# Mutating a minibinder against an alphaproteobacterial glyoxalase

Target glyoxalase: MKLTLHHVNLATDRVGEMAVFYRDVLGLEVPECDVPVLEKERGYSGDVAFVTDGRIQTHLARRDPQAGFRAGQIVNPVASGHIAYRTDDIATFRAHLEAQGIPYSDWGNRAVAGWHQIFFYDPDDNVIEVHQKADGAP

Starting minibinder, 79 residues: SRSALERALRFMRRVAERNGISRRIAEFFEWFGENHPELFVEFVRKLQEALGAEGEGEAPEISALALVQFANKFQRENQ

Predicted structure:
Amino acid sequence: MKLTLHHVNLATDRVGEMAVFYRDVLGLEVPECDVPVLEKERGYSGDVAFVTDGRIQTHLARRDPQAGFRAGQIVNPVASGHIAYRTDDIATFRAHLEAQGIPYSDWGNRAVAGWHQIFFYDPDDNVIEVHQKADGAP
Amino acid sequence: SRSALERALRFMRRVAERNGISRRIAEFFEWFGENHPELFVEFVRKLQEALGAEGEGEAPEISALALVQFANKFQRENQ
Repeated sequence: MKLTLHHVNLATDRVGEMAVFYRDVLGLEVPECDVPVLEKERGYSGDVAFVTDGRIQTHLARRDPQAGFRAGQIVNPVASGHIAYRTDDIATFRAHLEAQGIPYSDWGNRAVAGWHQIFFYDPDDNVIEVHQKADGAP
Repeated sequence: SRSALERALRFMRRVAERNGISRRIAEFFEWFGENHPELFVEFVRKLQEALGAEGEGEAPEISALALVQFANKFQRENQ
């Protein structure tokens, strides 16, 4: 279960303005490939803008304080945003959280088609995502 | 139902204090009671049954992991 930093998620009520800011002020680009495919019928239907520096994505996600509840999960990744790591073995990572006694929300593929996402809190209440992407998924 | 909600909120606060439940998780249960009071009361009743804490005695012991797993299961079953 190796982890690599994949994206930062920033929750916002102003997705369009944020996208312009990140592109025009920070010089980030719209990704041409590896754009996540959002699942909008299983709890979170907000729009998300994607930008990248070529290595790491920034996800500018419509804030939705009820998305976790609608998805049947306590940890809500679009209330305050989160930092996200990718793994090649989400099952081993989930077992590791359980062995450490760390509570988590297993969102499966409810927000991103072809991903298996798990969300949990660090000791200072920041939201952390760890996910595995299925082969062939963006 | 208002008094049932208030009792359920007090129970969850005591559970959170007894077991060192993080602020963000405790805030979720406050939000849950505030926004879905009838469902929250039913959630607390089922939790009390599962933990053998149906009276007004001291708050039961439960790990944060087990509490969150129980809540996630309840939410999935009642969507």

The site centered on the target's Phe69, Ile74, Pro103 and Tyr121. Binder residues Phe28, Trp31, Phe32, His36 and Leu39 gathered around Phe69, while the binder's helix 4 lay across Ile74 and Pro103. In binder helix 2, Ile25 met Pro103 and Tyr121, and Arg23 and Arg24 engaged target Asp125.

All structures and changes in binding described here were computed, not measured. Each variant was made from, and compared with, the best design so far, called the incumbent.

## 1. Q75R

The Q75R variant was predicted to leave the binder about as able to bind the target. In helix 4, arginine kept glutamine's contacts with target Phe69 and Gly72 and added a hydrogen bond to the Phe69 backbone. That bond brought no evident benefit, and the starting design remained the incumbent.

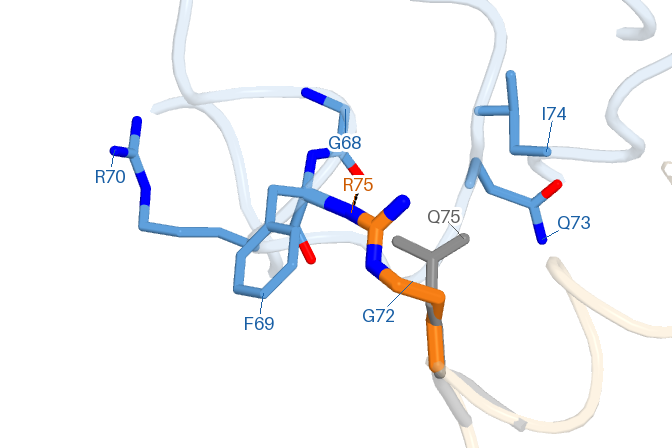
Q75R beside target Phe69 and Gly72, with the old side chain gray, the new one orange and target residues blue. Each close-up shows one of several predicted models, with close polar atoms joined by dashes; the discussion ignores those that don't recur across predictions.

## 2. Q75D

Were the binder to take on Q75D, the expected result would be a large loss of binding. The variant could not be placed reliably on the target. Aspartate may have been too short to cover target Phe69 and Gly72, and its charge may have been unwelcome near backbone carbonyls.

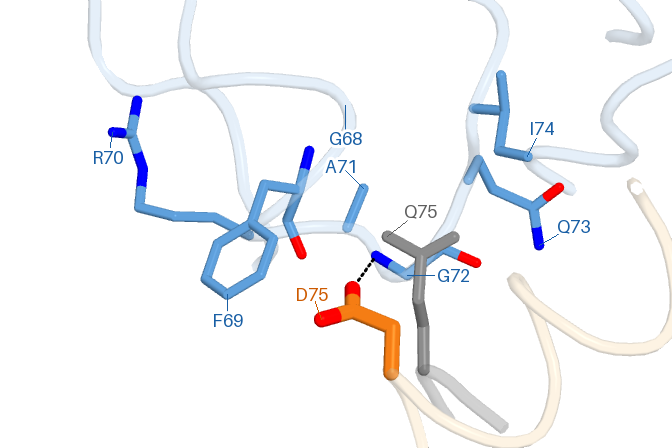
Q75D with target Phe69, Arg70 and Gly72.

## 3. V68K/R76K

The computed effect of V68K/R76K on binding was strongly unfavorable. In helix 4, Val68 had rested on target Ile74 and Pro103, whereas Arg76 had only grazed the target. No trustworthy arrangement emerged. Burying a charge in that nonpolar patch seemed the likelier problem, though neither mutation was tested alone.

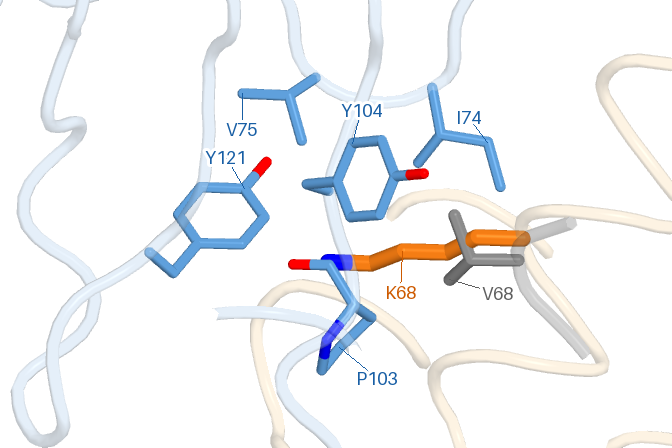
V68K laid onto the incumbent's pose, near target Ile74 and Pro103.

## 4. H36I/L65G

The binder was changed by H36I/L65G, and predicted binding was impaired. Its loop residue His36 had touched target Phe69, and its Leu65, in helix 4, had lain against target Glu98, Gly101 and Tyr104. The new placement was uncertain. Glycine removes packing surface and tends to destabilize helices, but either mutation could have contributed.

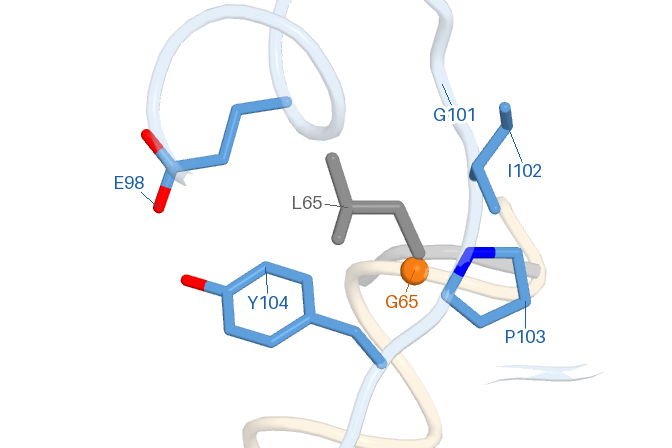
L65G with target Glu98, Gly101 and Tyr104.

## 5. L65N/Q75L

L65N/Q75L was expected to leave binding much as it was. Binder Asn65 shifted to target Ile102 and Pro103, while Leu75 kept glutamine's partners. Elsewhere, binder Phe28 lost target Phe69, but binder Phe29 and Gln69 reached target Ile74 and Tyr104, respectively. These exchanges may have balanced out, and the variant was not kept.

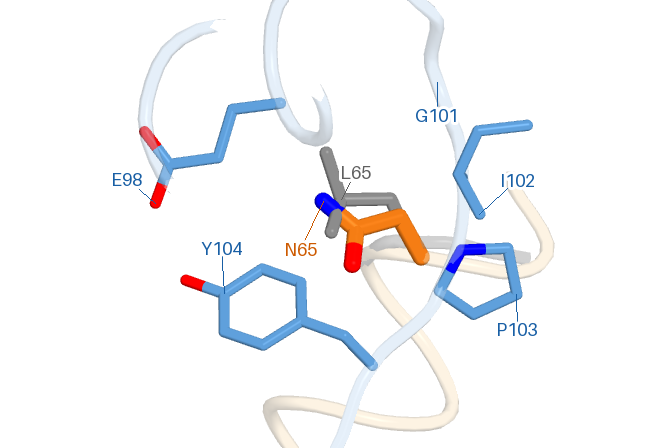
L65N with target Glu98, Ile102 and Pro103.

## 6. L39W/Q75E

Taking on L39W/Q75E resulted in a modelled loss of binding. Binder Leu39, in helix 3, and Gln75 had both bordered target Phe69, and their replacements could not be positioned with confidence. Tryptophan may have crowded the site, although the result also fitted a dislike of negative charge at binder position 75.

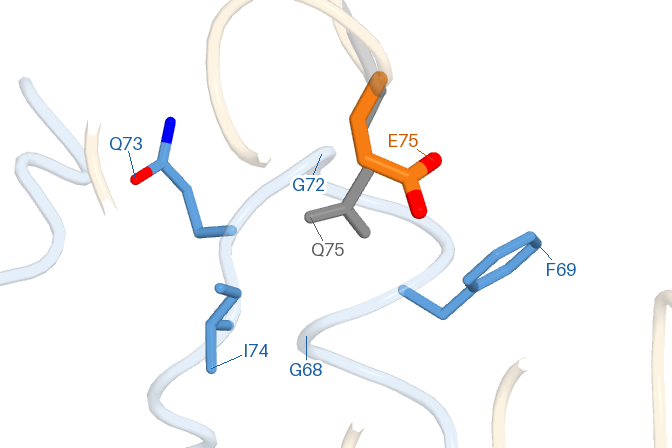
Q75E with target Phe69 and Gly72.

## 7. R24E/F28N

For R24E/F28N, the predicted effect on binding was unfavorable. Binder Arg24 had hydrogen-bonded to target Ser80 and the Asp125 backbone, and binder Phe28 had covered target Phe69 and Ile74. With no dependable structure, repulsion from Asp125 and loss of aromatic packing both remained plausible causes.

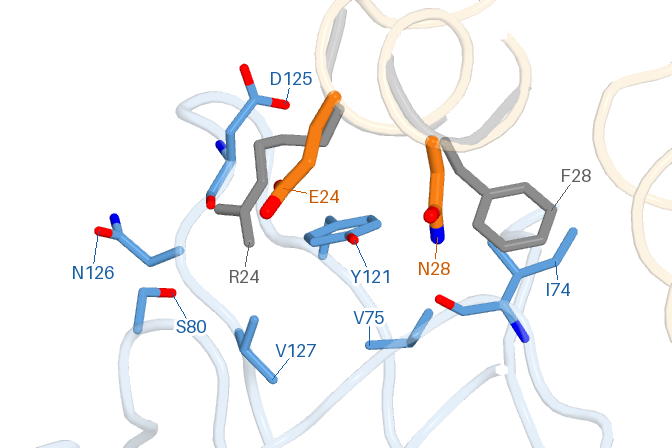
R24E/F28N laid onto the incumbent's pose, near target Ile74, Ser80, Tyr121 and Asp125.

## 8. N72Q

The binder received N72Q, and a large enhancement of computed binding followed. In helix 4, Asn72 had touched target Gln73 and hydrogen-bonded to the Ile74 backbone. Glutamine kept both interactions, packed against target Ile74 and Ser105, and added hydrogen bonds to Ser105 and the Tyr104 backbone.

The extra methylene apparently let the amide bridge two stretches of the target, outweighing the lost contact between binder Ala71 and target Ile74. This variant became the incumbent.

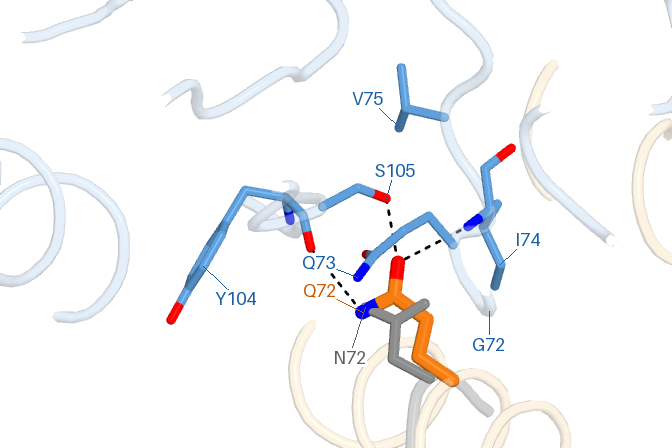
N72Q with target Gln73, Ile74, Tyr104 and Ser105.

## 9. Q72D/Q79H

The Q72D/Q79H variant was predicted to be far less able to bind. Binder Asp72 still bonded to target Ile74 and Ser105, but lost the packing against them and the bond to Tyr104. At the binder's terminus, His79 engaged target Arg70 where Gln79 had engaged Phe69, and binder Phe28 and Gln75 also left Phe69. Both the shortened bridge and the uncovered ring may have mattered.

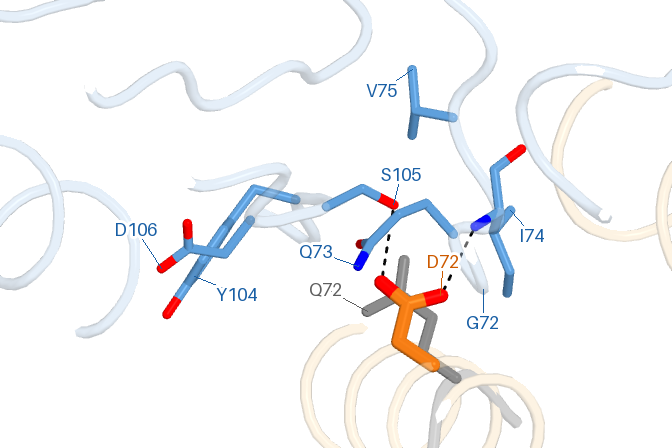
Q72D with target Ile74, Tyr104 and Ser105.

## 10. R24K/R76S

Were the binder to adopt R24K/R76S, the expected result would be improved binding. Binder Lys24 stayed against target Tyr121 and Asp125 but lacked arginine's bond to the Asp125 backbone. Binder Ser76 made no lasting contact where arginine had brushed target Gly72, Gln73 and Arg110. The contacts did not explain the gain. Both mutations were carried forward.

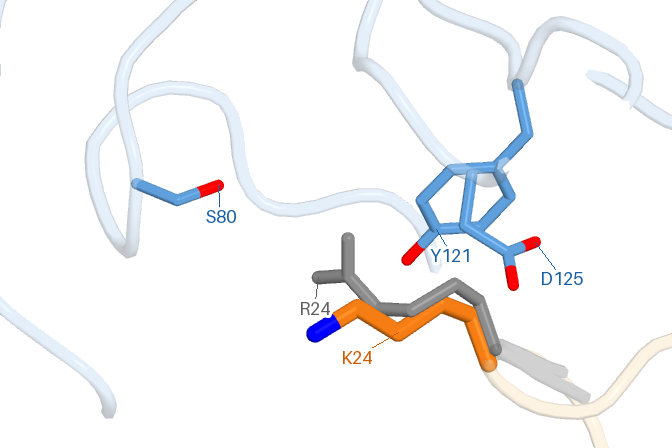
R24K with target Ser80, Tyr121 and Asp125.

## 11. F28W

The modelled effect of F28W on binding was essentially null. In helix 2, tryptophan covered target Phe69 and Ile74 as phenylalanine had. The larger ring found no new partner, and the incumbent stood.

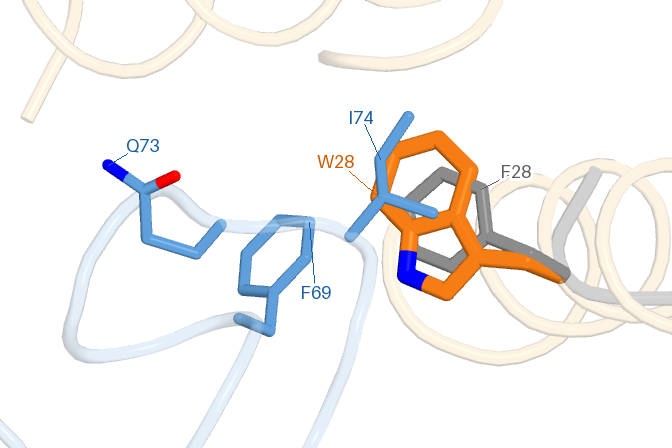
F28W with target Phe69, Gln73 and Ile74.

## 12. K24R/W31Y

The binder was changed by K24R/W31Y, with little net effect on predicted binding. Binder Arg24 bonded to target Ser80 and the Asp125 backbone, and binder Tyr31 kept tryptophan's contacts with target Gln66 and Phe69. Binder Gln75 slipped off Phe69. Either basic residue seemed acceptable at position 24, a reason not to credit variant 10 to lysine alone. Neither mutation was kept.

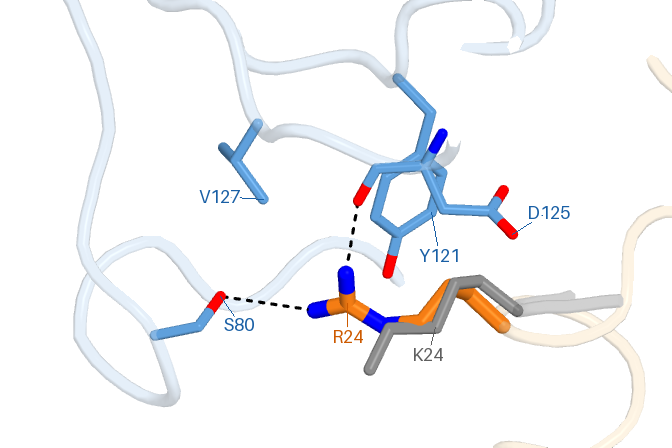
K24R with target Ser80, Tyr121 and Asp125.

## 13. A64K/Q72K

A64K/Q72K was expected to leave the binder much less able to bind. In helix 4, Ala64 had sat against target Pro103, and Gln72 had linked target Ile74, Tyr104 and Ser105. No reliable complex was obtained. Lysine cannot reproduce an amide's hydrogen bonding and may also have been too bulky at position 64, but the effects were not separated.

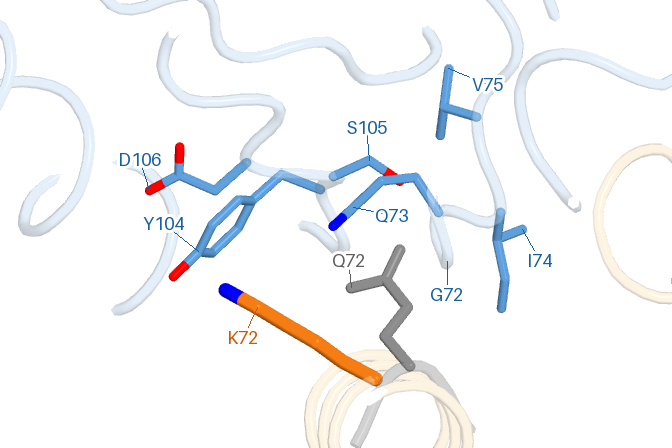
Q72K laid onto the incumbent's pose, near target Ile74, Tyr104 and Ser105.

## 14. S22Q/Q75V

Taking on S22Q/Q75V resulted in a computed improvement in binding. In a binder loop, Ser22 had scarcely reached target Asp125, whereas glutamine hydrogen-bonded to it and to the Asp122 backbone. Binder Val75 preserved the contacts with target Phe69 and Gly72.

Target Asp125 also gained packing from binder Arg23 and a bond from the Lys24 backbone, while binder His36 bonded to target Gln66. The richer polar network offered a plausible explanation, though valine may have helped too. The pair joined the incumbent.

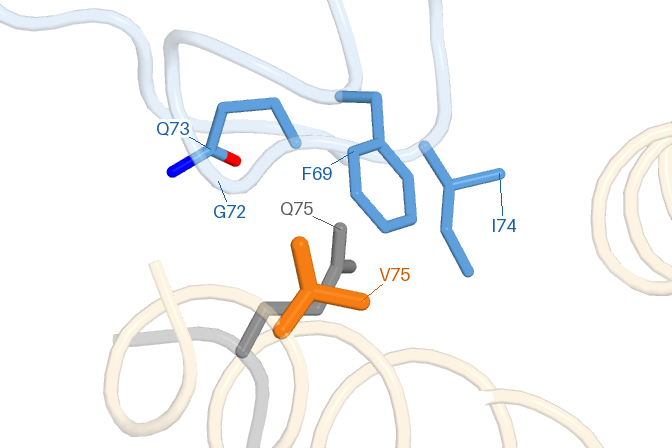
Q75V with target Phe69 and Gly72.

## 15. R23H

For R23H, the predicted effect on binding was close to null. Binder Arg23 had formed a salt bridge with target Asp125, which histidine hardly reached. The bridge apparently contributed little, as is common for charge pairs exposed to water. The incumbent retained arginine.

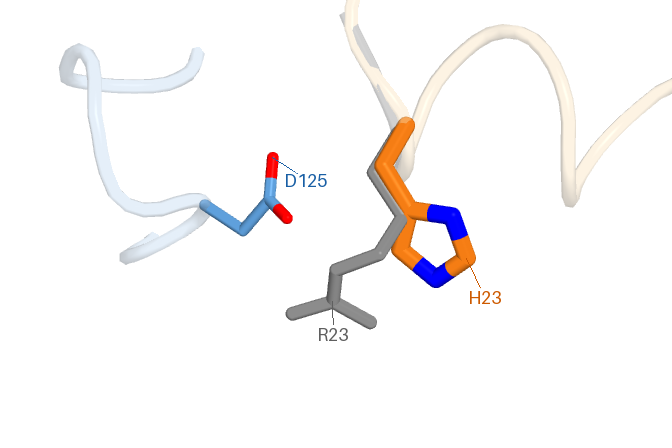
R23H with target Asp125.

## 16. L65M

The binder received L65M, and no appreciable change in modelled binding followed. Methionine kept leucine's contacts with target Glu98, Gly101 and Tyr104 and added Ile102 and Pro103. Touching more residues brought no evident advantage, so leucine stayed.

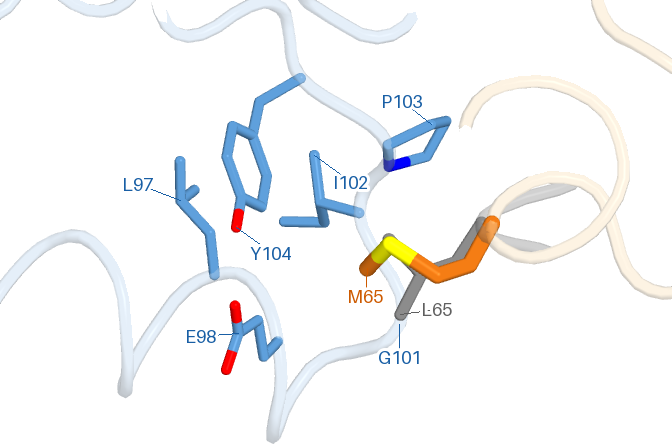
L65M with target Glu98, Ile102, Pro103 and Tyr104.

## 17. Q22L/A71F

The Q22L/A71F variant was predicted to bind far less well. Binder Leu22 leaned on target Tyr121, giving up the hydrogen bonds to Asp122 and Asp125, and the contacts that binder Arg23, Lys24 and His36 had gained in variant 14 disappeared. In helix 4, Phe71 kept alanine's contact with target Ile74 and added Phe69. New nonpolar contacts apparently could not replace the polar network, although the bulky ring may itself have disturbed the fit.

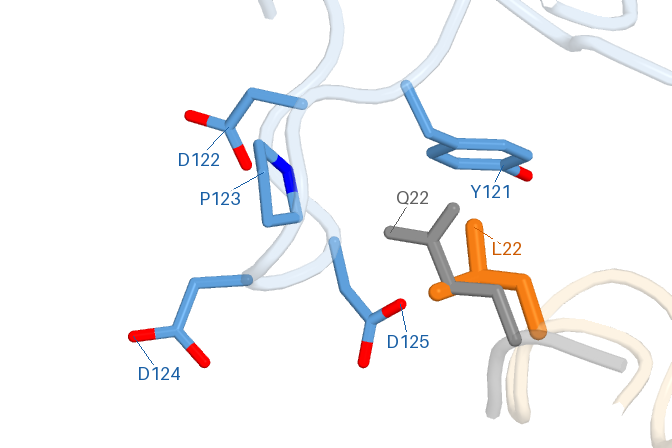
Q22L with target Tyr121, Asp122 and Asp125.

## 18. F28Y

Were the binder to take on F28Y, binding would be expected to stay about the same. Tyrosine held target Ile74 but lost Phe69, and a hydrogen bond that binder Ser76 by then made to the target's Gly72 backbone also vanished. These losses seemed tolerable, but the incumbent was not replaced.

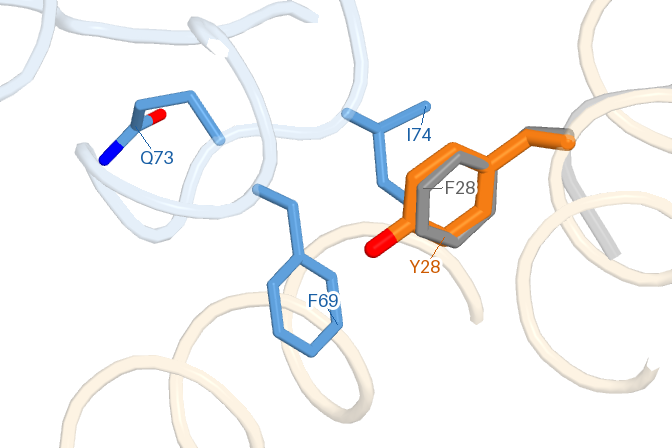
F28Y with target Phe69, Gln73 and Ile74.

## The final design and what the target favored

The best design was variant 14, carrying S22Q/R24K/N72Q/Q75V/R76S. It was predicted to bind far better than the starting design, and its interface was modelled with confidence.

Final sequence: SRSALERALRFMRRVAERNGIQRKIAEFFEWFGENHPELFVEFVRKLQEALGAEGEGEAPEISALALVQFAQKFVSENQ

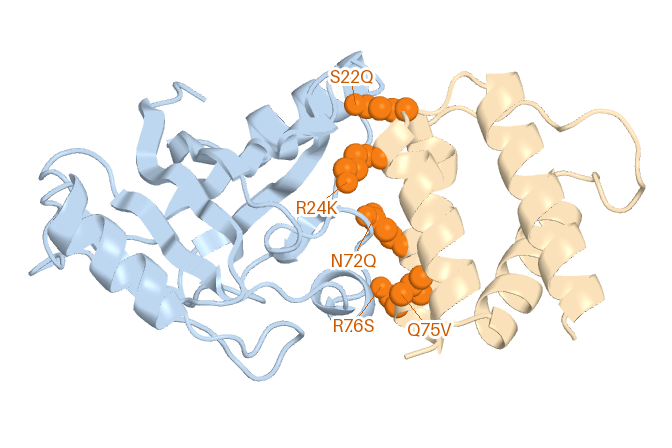
The final complex, with the target pale blue, the binder pale orange and side chains that differ from the start as orange spheres.

The predictions favored a largely nonpolar core, with binder Phe28, Trp31, Phe32, His36 and Leu39 around target Phe69, and binder Ile25, Ala64, Val68 and Ala71 over target Ile74, Pro103 and Tyr121. Other aromatic rings were tolerated at binder positions 28 and 31.

The clearest preference was for glutamine at binder position 72, a neutral amide long enough to link target Ile74 with Tyr104 and Ser105. Paired mutations also pointed to a hydrogen-bonding glutamine at binder position 22 and lysine or arginine at 24, both facing target Asp125. Binder positions 23 and 65 allowed some variety, and 75 accepted glutamine, arginine, leucine or valine.

The predictions argued against acidic residues at binder position 75, especially aspartate. Less certainly, because the mutations came in pairs, they disfavored charge at 64, 68 or 72, glutamate at 24, asparagine at 28, glycine at 65 and leucine at 22.